Q: The target is a ParA family protein from Pseudomonadota: MTLSLPGRSIFFGNIKGGVGKSTLCMFMYEMLREKLSNYKTLLIDTDPQLTSSTVLRNTLPPEEIRQIPTGDRFDGVGISSLDGLIKNTLIDENNIICIDSGAGQLGSMMQIVKLTDVIIVPSSLSWTDLRPTLEFIHSIDELKQDFGVSNPHIIVVPNRISPQQRDYSILNDFVKDINVIISPPISDYAIVRNKSHGYKGISDINGSKFYEELERLANFLISHVINGELDRIYGT

The starting design is a 73-residue minibinder: MKSAEEQAEEFVDAVLADPSADIETEIAGETYELRDRGVNIALRDGIQMNSKPSDPNFRDFVVNTAIIAEEKQ

Where do they meet?

A: All structures and binding outcomes here are computed predictions, not measurements. The binder's fourth strand pairs with the target strand running from Val180 to Ile182, near target Asn172, Val175 and Asn179. The binder's second helix lies against a helical stretch of the target bearing Glu229, Arg232, Ile233 and Tyr234.

Q: Binder Glu71, in that second helix, forms a salt bridge with target Arg232. Suppose Glu71→Leu were present. Would this become a poorer binder?

A: Yes, a far poorer one is predicted. Leucine finds no steady contact, and binder Asn64 loses its hold on target Ile233. Removing the charge that complements Arg232 may contribute.

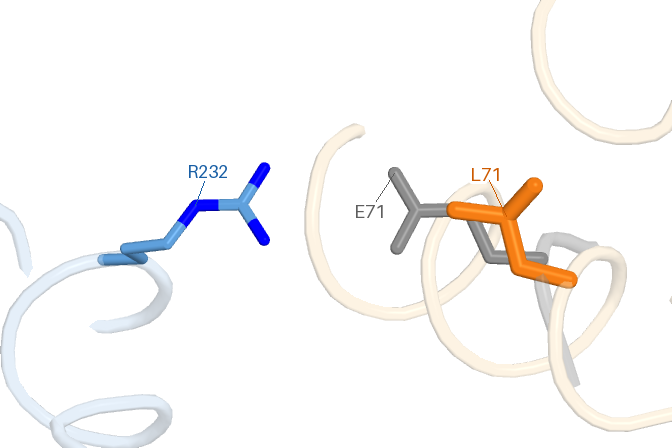
Glu71→Leu beside target Arg232, with the old side chain gray, the new one orange and target residues blue. In every panel, a dashed line is a polar contact in that particular model; the text goes by what most predictions agree on, which may be fewer bonds.

Q: In the same helix, Asn64 hydrogen-bonds to the backbone of target Arg232 and Ile233 and rests against Ile233. Is Asn64→Val an improvement or a regression?

A: Neither; it is predicted to perform on par. Valine packs against both residues, perhaps making up for the hydrogen bonds. Binder Glu71 loses its salt bridge, while binder Arg35 gains one with target Asp173.

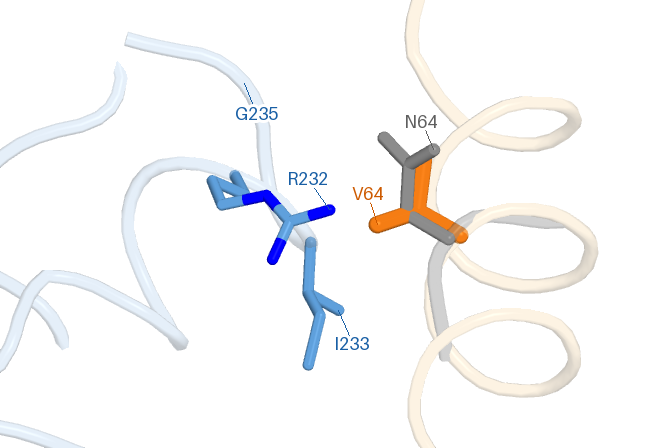
Asn64→Val with target Arg232, Ile233 and Gly235.

Q: One helical turn along, Ile68 leans on target Arg232 and Ile233. If Ile68→Val were the only difference from the running best, would binding remain the same?

A: Yes, predicted binding stays about the same. The shorter side chain touches target Glu229 instead, apparently an even trade. The starting design remains the running best.

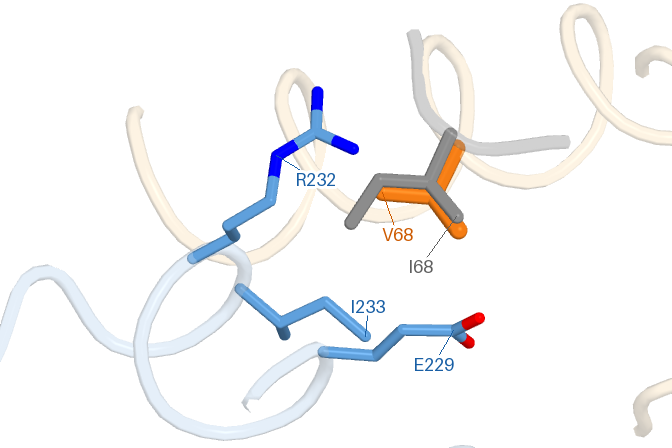
Ile68→Val with target Glu229, Arg232 and Ile233.

Q: Phe61, earlier in that helix, sits against target Ile233 and Tyr234. How would you characterise the outcome of Phe61→Tyr?

A: Improved predicted binding, so this mutant becomes the running best. Tyrosine keeps Tyr234 and trades Ile233 for target Asn179, while binder Lys52 gains a salt bridge with target Asp141. A ring with a hydroxyl probably suits this partly polar spot.

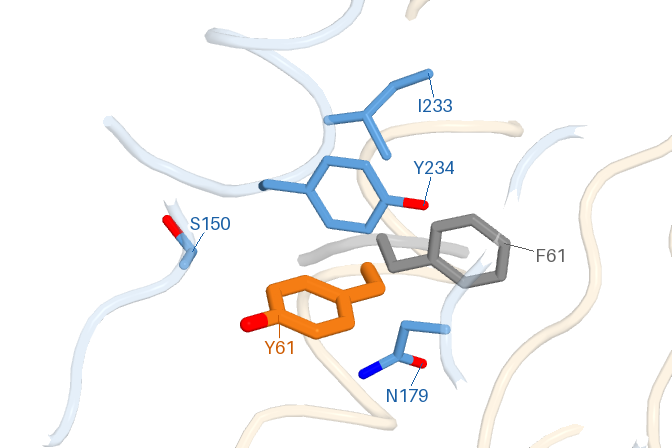
Phe61→Tyr with target Asn179, Ile233 and Tyr234.

Q: Ser51, in the binder's fourth strand, only grazes target Lys176 and Asn179. Does Ser51→Phe improve binding, or is it a liability?

A: It improves predicted binding and is carried forward with Tyr61. The ring reaches target Ile233 and Tyr234, likely burying nonpolar surface that serine is too small to cover.

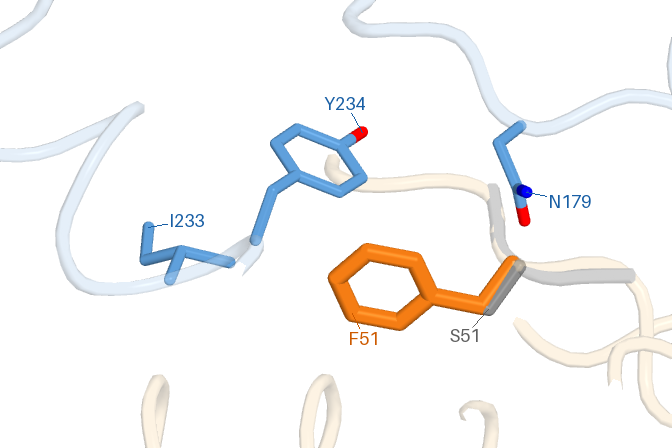
Ser51→Phe with target Asn179, Ile233 and Tyr234.

Q: On that strand, Ile47 contacts target Ser183, Pro184 and Phe220. In the binder's second helix, Lys72 pairs with target Glu229. Suppose Ile47→Leu and Lys72→Phe were both present. Would the binder be poorer?

A: Yes, far poorer in the prediction. The mutant cannot be placed reliably on the target, so its contacts are unknown. Losing the charge pair or changing the branching at position 47 could be responsible, but the effects cannot be separated.

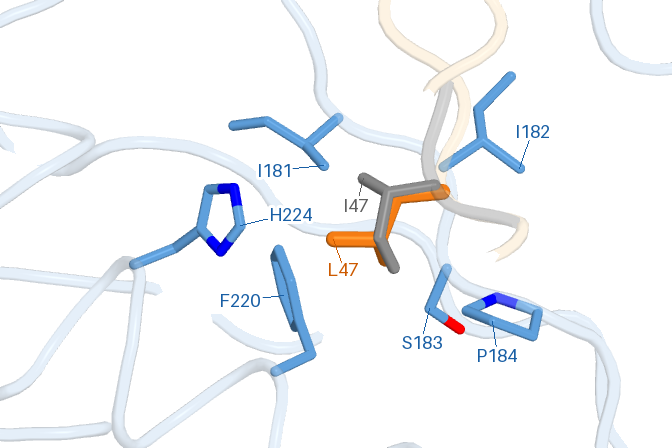
Ile47→Leu, laid onto the earlier design's pose, with target Ser183, Pro184 and Phe220.

Q: Asn40, in the binder's third strand, just brushes target Asn172. In terms of binding, is Asn40→Tyr an improvement or a regression over the running best?

A: Neither; the two are modelled as comparable, and Asn40 stays. Tyrosine lies against target Asn172 and Lys176, but covering such polar side chains may offer little reward.

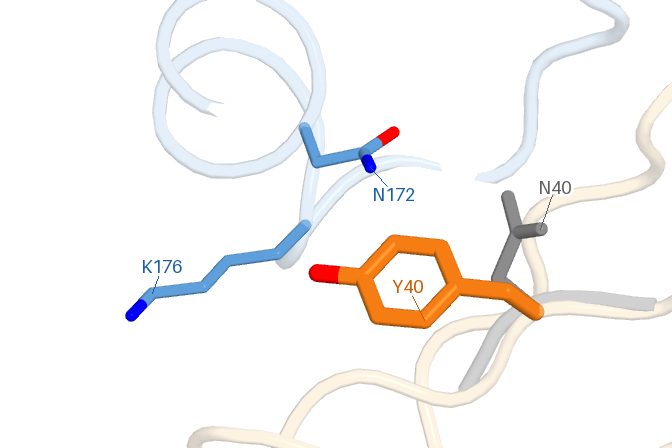
Asn40→Tyr with target Asn172 and Lys176.

Q: Binder Glu71 still pairs with target Arg232. If Glu71→Trp were the only change, would binding remain the same?

A: No, it is predicted to fall sharply. Tryptophan, like leucine, makes no lasting contact with the target. A hydrophobic side chain seems a poor replacement for an acid facing arginine.

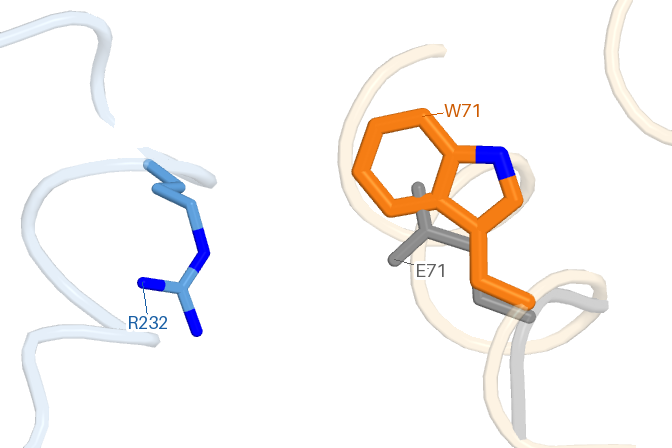
Glu71→Trp with target Arg232.

Q: In the running best, Ile68 touches target Glu229, Arg232 and Ile233. Characterise the binding outcome of Ile68→Asn.

A: Essentially unchanged predicted binding. Asparagine hydrogen-bonds to Glu229, which may offset the lost packing. Binder Glu71 again loses its salt bridge without evident cost, so that contact alone does not explain why replacing Glu71 is so damaging.

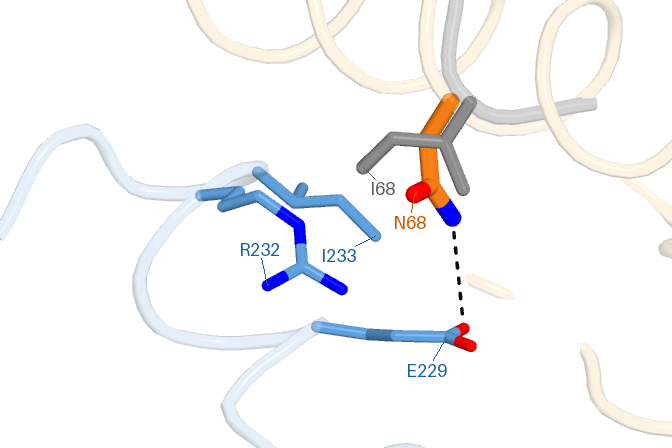
Ile68→Asn with target Glu229, Arg232 and Ile233.

Q: Asn50, in the binder's fourth strand, hydrogen-bonds to the backbone of target Val175 and Ile178, touches Val175 and Val180, and pairs backbone to backbone with Val180. Does Asn50→Ile help, or is it a liability?

A: Neither; it is predicted to be neutral and is not kept. Isoleucine preserves the backbone pairing and nestles against target Val175, Lys176, Val180 and Ile182. Nonpolar contact plausibly replaces the side-chain hydrogen bonds.

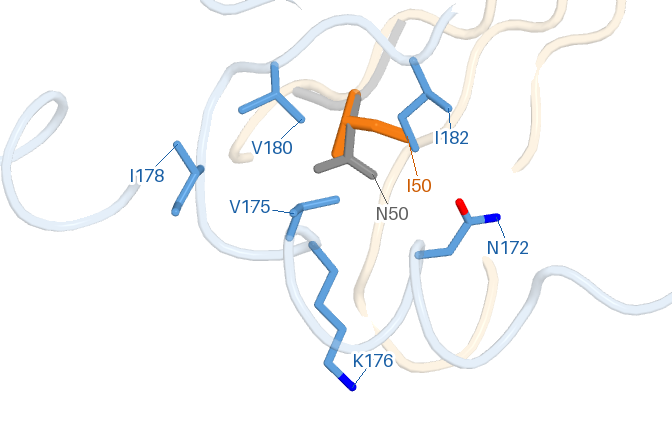
Asn50→Ile with target Val175, Lys176, Val180 and Ile182.

Q: Suppose Ile68→Ser were present, replacing the binder side chain that meets target Glu229, Arg232 and Ile233. Would this be a poorer binder?

A: No, it is expected to be about as good as before. Serine hydrogen-bonds to Glu229, as asparagine does. Binder Phe51 loses contact with Ile233 and the Glu71 salt bridge disappears, suggesting that this region tolerates some rearrangement.

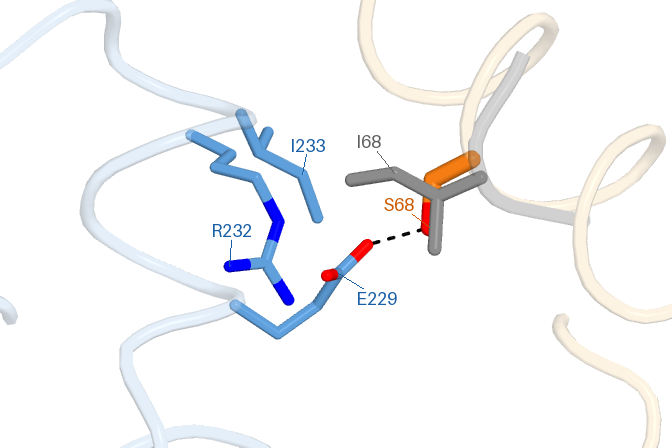
Ile68→Ser with target Glu229, Arg232 and Ile233.

Q: Binder Ile47 rests on target Ser183, Pro184 and Phe220, while Asp60, in the binder's second helix, hardly reaches target Ile233. Is Ile47→Lys with Asp60→Glu an improvement or a regression?

A: A large predicted regression. Lys47 lies against target Phe220 and His224, and Glu60 only skims target Ile233, Tyr234 and Gly235. Binder Met49 and Asn50 stop packing against target Tyr234 and Val180, respectively. A charge beside Phe220 may be costly, though neither substitution can be blamed individually.

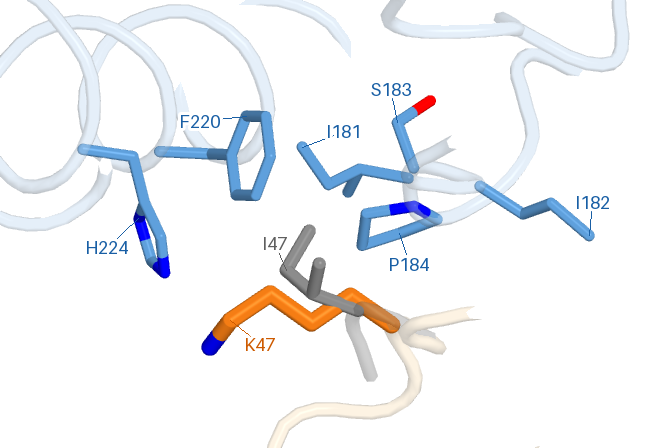
Ile47→Lys with target Ser183, Pro184, Phe220 and His224.

Q: In the binder's fourth strand, Gly46 lightly contacts target Ile182, Ser183 and Pro184, and Phe51 covers target Ile233 and Tyr234. If Gly46→Leu and Phe51→Met were the only differences, would binding remain the same?

A: No, computed binding drops steeply. No dependable arrangement of the complex emerges. Leucine might crowd the target strand, or methionine might fail to replace the ring, but there are no contacts to settle it.

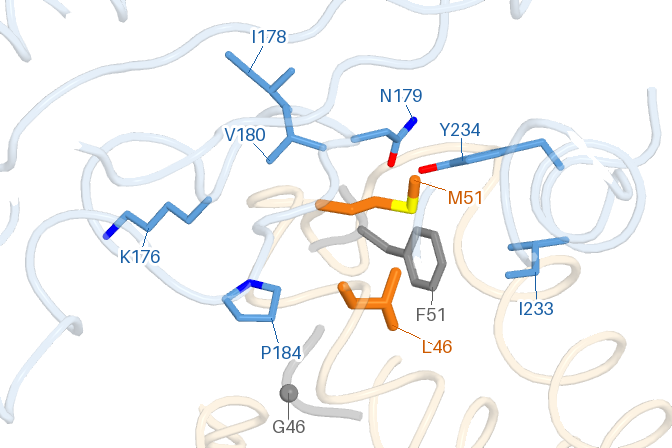
Gly46→Leu and Phe51→Met, laid onto the earlier design's pose, with target Pro184, Ile233 and Tyr234.

Q: With Tyr61 and Phe51 in the binder, Ile68 spans target Glu229, Arg232 and Ile233. Characterise the outcome of Ile68→Val in this setting.

A: Predicted binding is about unchanged, so isoleucine stays. Valine retains only Arg232, while binder Met49 picks up target Leu230, possibly compensating.

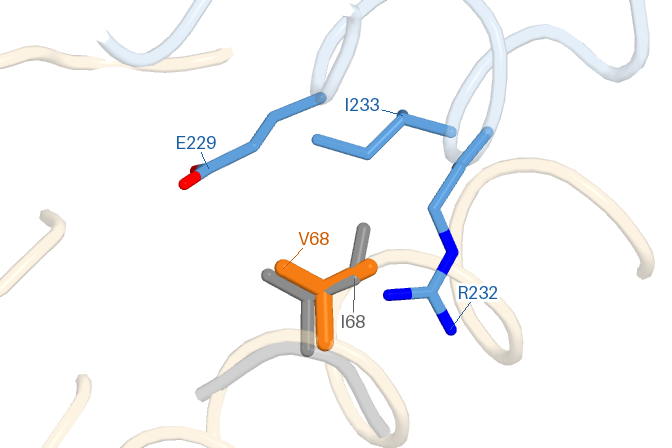
Ile68→Val beside target Glu229, Arg232 and Ile233.

Q: Binder Ile47 meets target Ser183, Pro184 and Phe220, and binder Asn50 engages target Val175, Ile178 and Val180. Does Ile47→Gly with Asn50→His improve binding, or is it a liability?

A: The pair improves predicted binding, and both join the running best. His50 keeps the backbone pairing, hydrogen-bonds to target Asn172 and packs against Asn172, Val175, Val180 and Ile182. Gly47 makes little contact, but binder Asp45 now touches target Phe220 and hydrogen-bonds to target His224. Histidine may fill its site better, and glycine may let the neighbouring loop approach. Neither can be credited alone.

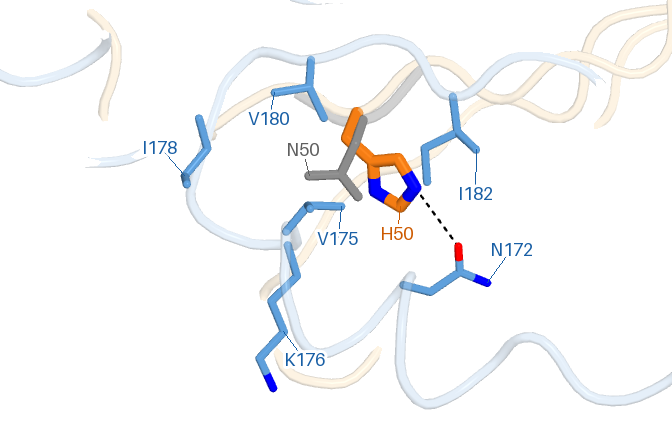
Asn50→His with target Asn172, Val175, Val180 and Ile182.

Q: Suppose His50→Lys were present, removing the binder's ring from among target Asn172, Val175, Val180 and Ile182. Would the binder become poorer?

A: No, it is predicted to be about as good, and histidine stays. Lysine loses Ile182 but keeps the other packing, the Asn172 hydrogen bond and the backbone pairing. The ring itself therefore seems dispensable.

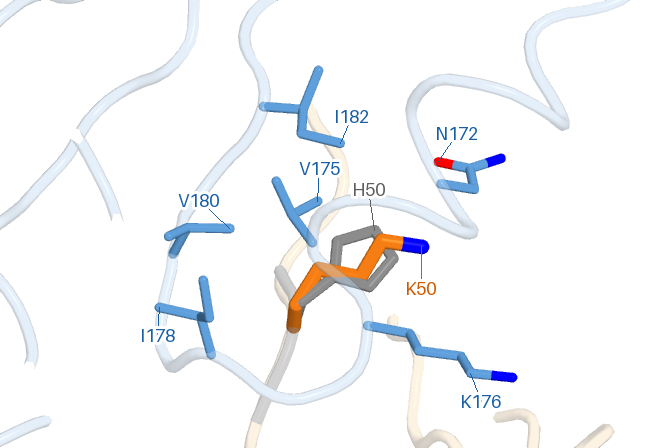
His50→Lys with target Asn172, Val175, Val180 and Ile182.

Q: In this running best, Ile68 still contacts target Glu229, Arg232 and Ile233. Is Ile68→Val an improvement or a regression here?

A: Neither; its modelled binding is on par. Valine keeps Glu229 and Arg232. Target Ile233 loses contact with binder positions 61 and 68 but gains binder Met49, which may balance the change.

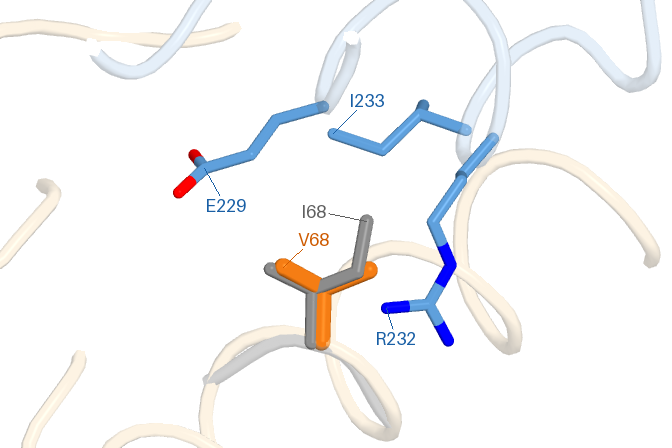
Ile68→Val near target Glu229, Arg232 and Ile233.

Q: Which design is best overall?

A: The one carrying Ile47→Gly, Asn50→His, Ser51→Phe and Phe61→Tyr, which is predicted to bind far better than the start, in a confidently modelled complex. Its sequence is: MKSAEEQAEEFVDAVLADPSADIETEIAGETYELRDRGVNIALRDGGQMHFKPSDPNFRDYVVNTAIIAEEKQ

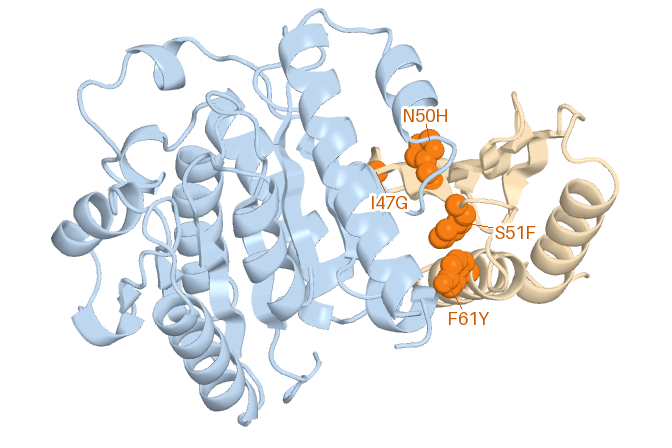
The whole final complex, with the target pale blue, the binder pale orange and side chains that differ from the start as orange spheres.

Q: What does this target want from a binder?

A: The predictions favor a strand whose backbone, at binder positions 48 and 50, pairs with target Ile182 and Val180. They also favor aromatic side chains over target Ile233 and Tyr234: phenylalanine at binder position 51 and tyrosine at 61, which also reaches target Asn179. With glycine at binder position 47, histidine or lysine does well at 50, each able to pack and to hydrogen-bond to target Asn172.

Along the binder's helix, the predictions favor keeping Glu71 opposite target Arg232 and avoiding leucine or tryptophan there. Position 64 accepts valine, and 68 accepts smaller or polar residues, without gain. The combinations to avoid are Ile47→Leu with Lys72→Phe, Ile47→Lys with Asp60→Glu, and Gly46→Leu with Phe51→Met. Each is predicted to bind far worse, although which substitution does the harm remains unresolved.